Side-chain substitutions in a minibinder against a Clostridium MarR-family regulator

The target was a MarR-family DNA-binding transcriptional regulator from Clostridium.

Target sequence: MNKYTEIGDLIYLISKEIKTRMDEGIKDSNLGQGQILTVMNLMRLKGHEPISQEMLVEEMKINKGNISRNLAKLSDKGFIEIIQNKNDQRKKQIILKEVAYDEFVGISRVLQEIFGHMVKDIEEDDLAITLETLNQMKKNLSNK

Starting binder sequence: SIEEIKEKADQGDFKEALRLIKQLADPGDKTLQELIDDLENATDKGNKIAAGLIAIIVISKMQ

Predicted structure:
Amino acid sequence: MNKYTEIGDLIYLISKEIKTRMDEGIKDSNLGQGQILTVMNLMRLKGHEPISQEMLVEEMKINKGNISRNLAKLSDKGFIEIIQNKNDQRKKQIILKEVAYDEFVGISRVLQEIFGHMVKDIEEDDLAITLETLNQMKKNLSNK
Amino acid sequence: SIEEIKEKADQGDFKEALRLIKQLADPGDKTLQELIDDLENATDKGNKIAAGLIAIIVISKMQ
Repeated sequence: MNKYTEIGDLIYLISKEIKTRMDEGIKDSNLGQGQILTVMNLMRLKGHEPISQEMLVEEMKINKGNISRNLAKLSDKGFIEIIQNKNDQRKKQIILKEVAYDEFVGISRVLQEIFGHMVKDIEEDDLAITLETLNQMKKNLSNK
Repeated sequence: SIEEIKEKADQGDFKEALRLIKQLADPGDKTLQELIDDLENATDKGNKIAAGLIAIIVISKMQ
């Protein structure tokens, strides 16, 4: 088996297993994995400047339509508020609501269990190299 | 500053991040203080996954 093909297969299989375990751990929650990742990135982006949809698209590197659908679902469920800029209808500001923090506290415990299992018995130096390598692969695929 | 706290958390230096968080966090915010206690417990146990995830929540709530 060609190592380049095997690396790609492993990334897919690991991502699928994370999704399966997450779906099981959050089955009583009204949030899917895409919405959870969106909330986590909104928390990471929060600062003194308002969060825009463009900031989120750039941070997540995911299709704009997918992000728009996740934002709509989060807004409908009351986890975020989307504020349209009256002077530029194409600009949207995203505000996290308190219920998003309450919900994510519980979800974070599921994530802790999944990621804890994933990295069990792996040395810190190996994790550091893995992170660096995966970031480079992500960067390579983000460049045309 | 909040930016310094983010930097320490991103570097995995949760002891220093926690120290800075305690200096800036509103001691009257009961929900935030409970999360800070959780962050401290995870940090003391060396649970970097838990500390990283809890730190995201704490830092976001402080802003």

All structures and rankings here were computed, and none was checked by experiment.

1. The first mutant combined I56S and S60L in the binder's fourth helix and ranked far below the starting design, the initial incumbent. I56 had rested against target M43 and R44, while S60 had touched M43 and hydrogen-bonded to Y101 and, through its backbone, K46. The mutant could not be placed reliably. Lost hydrophobic surface at 56 or the lost hydroxyl at 60 could have been responsible.

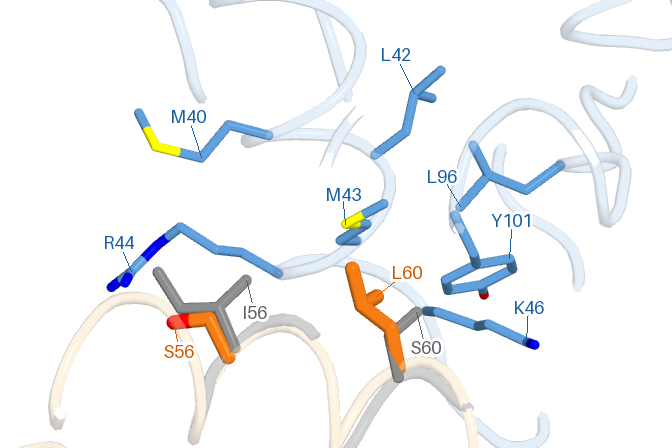
S60L and I56S overlaid on the incumbent's pose, with old side chains gray, new ones orange and target residues, including M43, R44 and Y101, blue. In every panel, a dashed line is a polar contact in that particular model; the discussion ignores those that don't recur across predictions.

2. S60Q alone made the binder much less likely to bind, by the model. No dependable complex emerged. Glutamine can form hydrogen bonds too, but its longer reach probably suited the space beside target M43 and Y101 less well than serine's short hydroxyl.

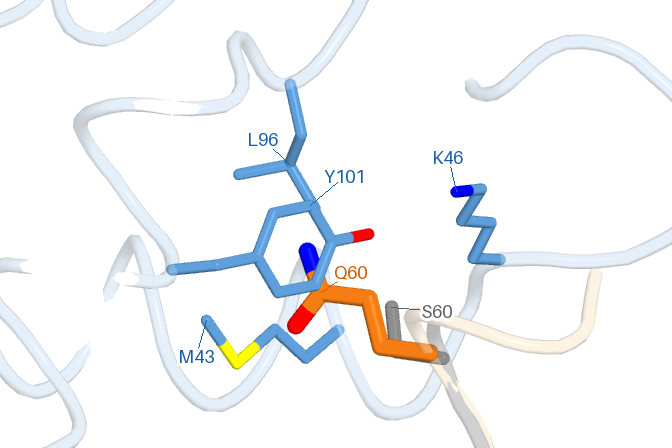
S60Q overlaid on the incumbent's pose near target M43, K46, L96 and Y101.

3. I54N with K61G, both in helix 4, ranked far lower. Binder I54 had only grazed target Q112, whereas K61 had formed a salt bridge with E98 and leaned on Y101. Glycine cannot do either and tends to destabilize helices, but with paired substitutions and an uncertain placement, the cause stayed open.

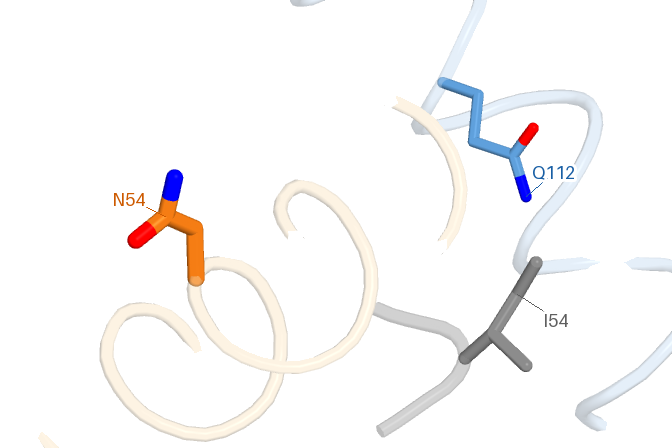
I54N superimposed on the incumbent's pose beside target Q112.

4. Pairing S60I with K61W also dropped the ranking sharply. The model found no convincing arrangement. These bulky hydrophobic residues removed the groups that had bonded to target Y101 and E98, and either loss may have mattered.

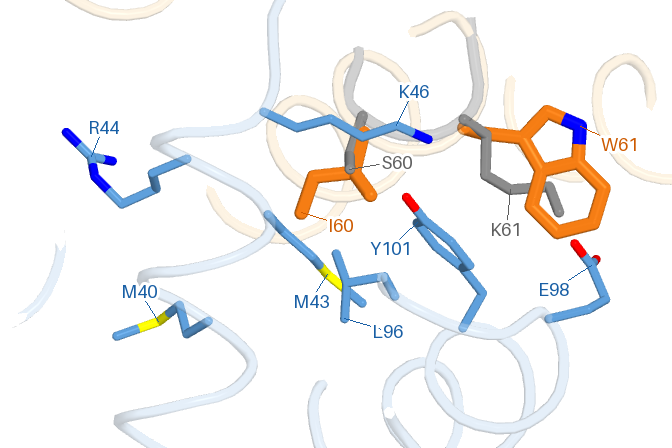
S60I and K61W laid onto the incumbent's pose near target M43, E98 and Y101.

5. The single substitution S60E ranked far beneath the incumbent. Its binding geometry was unresolved. Although target K46 lay nearby, serine had engaged it through the binder's backbone, so a longer, acidic side chain was not assured of a charge partner.

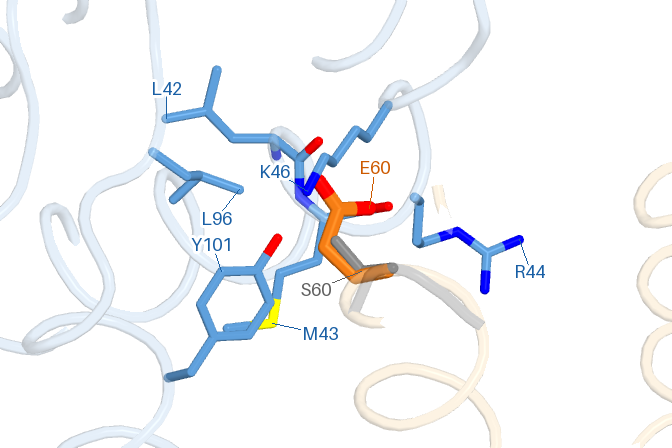
S60E overlaid on the incumbent's pose among target M43, R44, K46 and Y101.

6. With S60E and K61R together, predicted binding was again much less likely. Arginine kept the positive charge that had paired with target E98, but this conservative exchange did not restore a credible complex with glutamate at binder position 60.

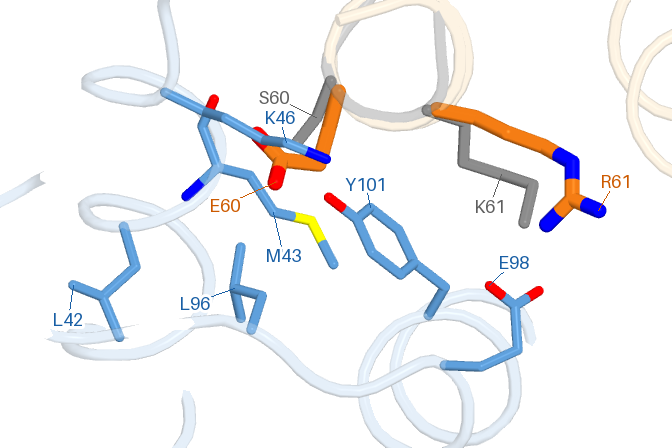
S60E and K61R superimposed on the incumbent's pose near target K46, E98 and Y101.

7. A mutant carrying A50G and S60L ranked much lower. Binder A50, early in helix 4, had touched target Q112. Glycine removed its methyl group and leucine replaced the hydroxyl that had bonded to target Y101. No trustworthy pose resulted, and the two effects could not be separated.

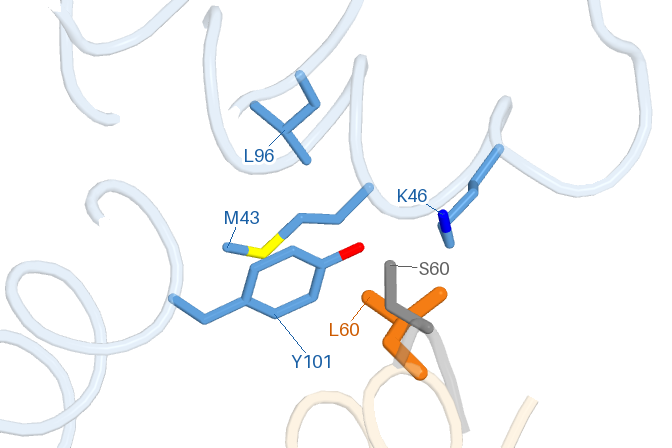
S60L with target M43, K46, L96 and Y101.

8. I57H, in helix 4, left the binder far less likely to bind in the model. Isoleucine had nestled against target F104 and V105. The mutant had no well-defined placement, plausibly because a polar ring was a poor match for that hydrophobic patch.

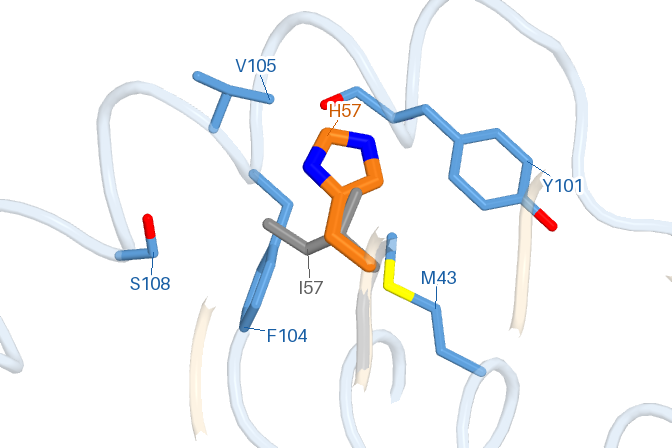
I57H laid onto the incumbent's pose near target M43, F104 and V105.

9. I57E plus K61F fell far below the incumbent. The model could not settle on a complex. Judging from the old contacts, glutamate would have put a charge against target F104 and V105, while phenylalanine would have forfeited the salt bridge to E98.

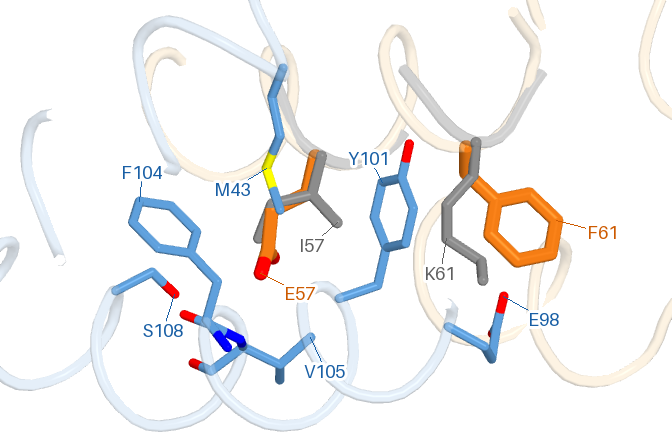
I57E and K61F overlaid on the incumbent's pose near target E98, Y101, F104 and V105.

10. D38N in helix 3, together with S60Y, ranked far higher and became the incumbent. D38 had only brushed target R109, whereas N38 lay against it and hydrogen-bonded to S108. Y60 gave up serine's hydrogen bonds and contacted target M43, K46, L96 and Y101. The binder shifted and engaged more of helix 3: T31 met target Y101, E34 met V105, and N41 hydrogen-bonded to Q112. Meanwhile, binder K6, L53 and I57 let go of target K46, Q112 and V105, respectively. This mutant alone could not show which substitution helped.

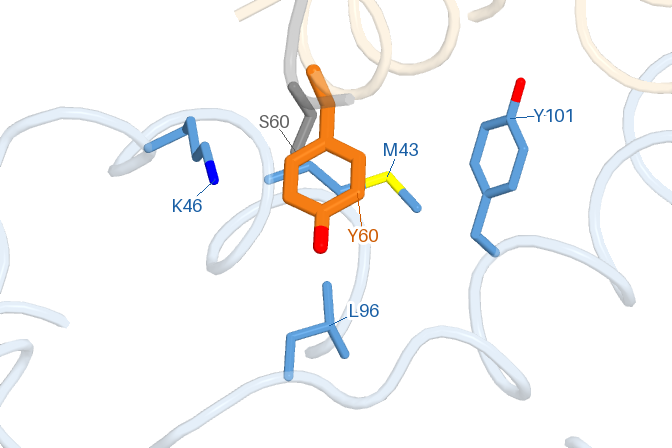
S60Y beside target M43, K46, L96 and Y101.

11. Adding I49E and L53E in helix 4 lowered the ranking greatly. Binder I49 had covered target F115 and V119, and L53 had sat against M40, L111 and F115. E49 retained only F115, while E53 kept M40 and gained a salt bridge to R44. Binder K48 also lost its packing against target E124. The new ion pair apparently could not pay for placing charges on a largely nonpolar surface.

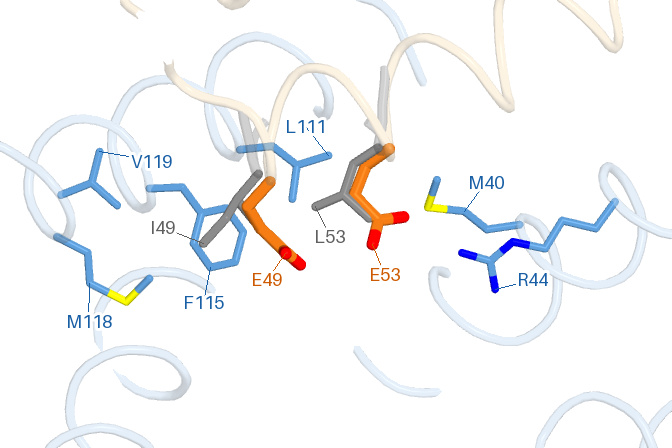
L53E and I49E with target M40, R44, L111, F115 and V119.

12. The reversion Y60S ranked far higher and was carried forward with N38. Serine gave up target L96 but regained its hydrogen bonds to Y101 and K46, with a backbone bond to Y101 as well. Binder Q63 bonded to the backbone of target K46 again, T31 reached D102, and I56 reached M40. A small polar residue thus seemed to seat the helix better than an aromatic ring. Because this mutant differed from the start only by D38N, it also isolated that substitution as the source of the earlier gain.

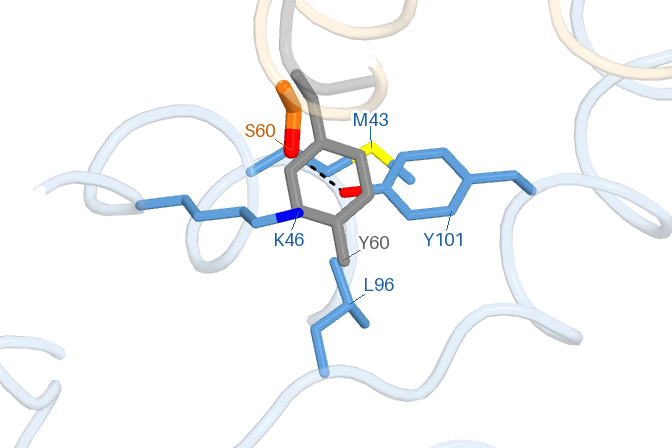
Y60S beside target M43, K46, L96 and Y101.

13. A42E in helix 3 and I56F in helix 4 made binding much less likely, by the model. A42 had touched target Q112, whereas E42 formed a salt bridge with R109. F56 kept target M43 and R44 but lost M40. The pose moved: binder T31 traded target Y101 and D102 for a hydrogen bond to E98, binder E34 left V105, and binder D29 came close to the like-charged E98. Either substitution could have driven this apparently costly rearrangement.

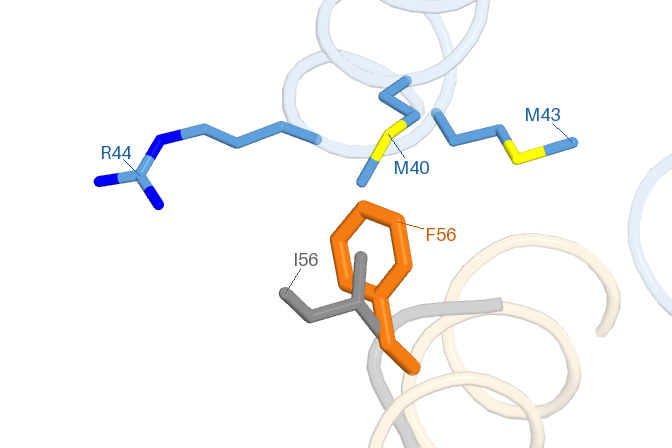
I56F with target M40, M43 and R44.

14. The T31H and I57K mutant ranked far lower. In helix 3, T31 had contacted target Y101 and hydrogen-bonded to D102, while binder I57 had sat among M40, M43 and F104. No reliable complex was predicted. Burying lysine there would probably be costly, though histidine at 31 may have contributed.

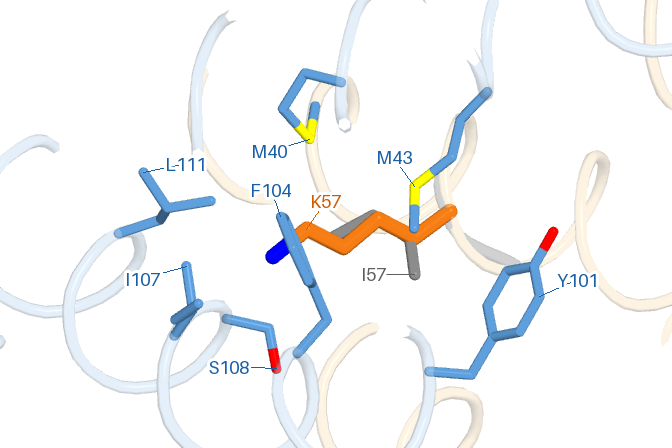
I57K superimposed on the incumbent's pose near target M40, M43, F104 and L111.

15. K22R in helix 2 with I56E ranked about level with the incumbent, which was retained. Neither residue at binder position 22 made lasting contact with the target. E56 lost isoleucine's contacts with target M40 and M43 but formed a salt bridge with R44. Binder A42 and S60 gained hydrogen bonds to target Q112 and M43, respectively, while I57 lost M40. The polar gains may have offset the reduced packing.

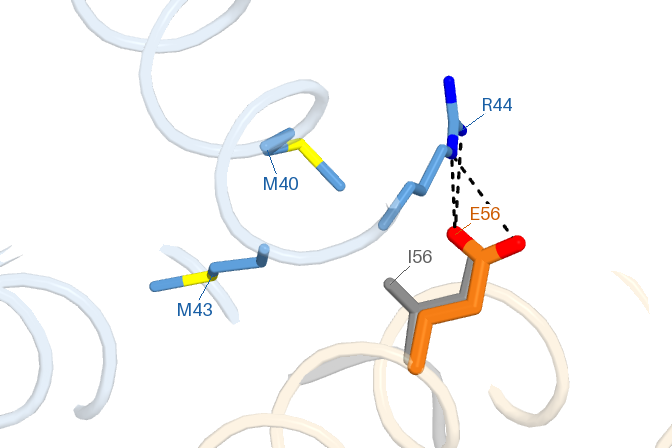
I56E with target M40, M43 and R44.

16. K48H, near the start of helix 4, left the ranking essentially unchanged and was not kept. Histidine still touched target E124 but lacked lysine's salt bridge, and binder N47 lost contact with target F115. These interactions therefore seemed to contribute little.

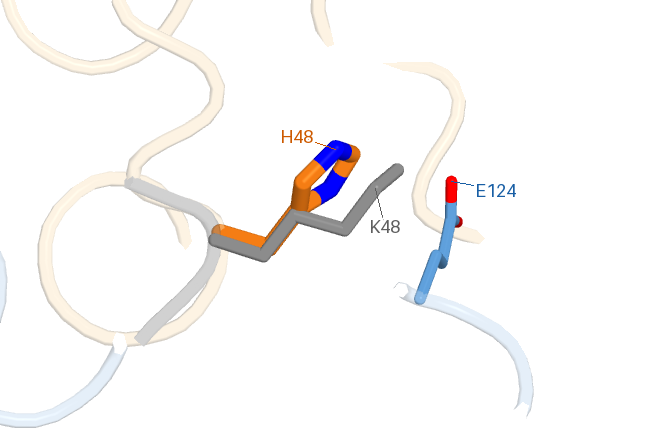
K48H beside target E124.

The best design overall was mutant 12, which ranked far above the starting binder and differed from it only by D38N.

Final binder sequence: SIEEIKEKADQGDFKEALRLIKQLADPGDKTLQELIDNLENATDKGNKIAAGLIAIIVISKMQ

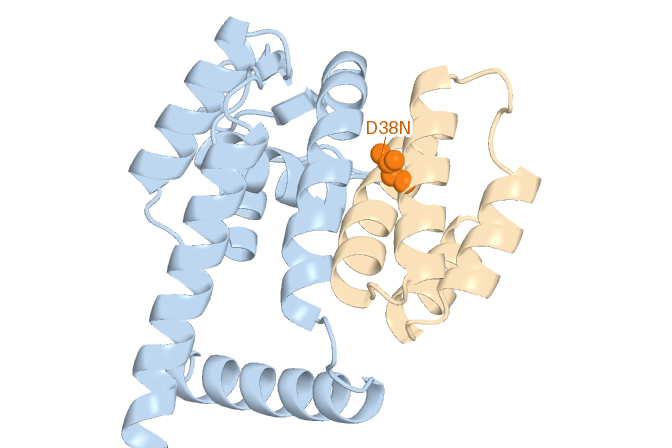
The whole final complex, with the target pale blue, the binder pale orange and the D38N side chain as orange spheres.

The predictions favored a binder that engaged this target with both helices 3 and 4. On helix 3, they preferred neutral asparagine to aspartate at 38, probably because its amide can donate hydrogen bonds. In the final model it bonded to target S108 and the backbone of V105. Polar neighbors accompanied it, with binder T31 paired to target D102, E34 to R109, and N41 to Q112.

On helix 4, the favored side chains were aliphatic at 49, 53 and 57, covering target M40, M43, F104, L111, F115 and V119. Serine was the best residue tried at binder position 60, hydrogen-bonding to target Y101. Binder K61 paired with target E98, although it was never changed alone. Binder position 48 tolerated histidine, and 56 accepted glutamate beside target R44, at least alongside K22R.

The predictions argued against larger residues at 60, polar or charged ones at 57, and acids at 49 and 53 together. New salt bridges that came at the expense of hydrophobic packing at best broke even.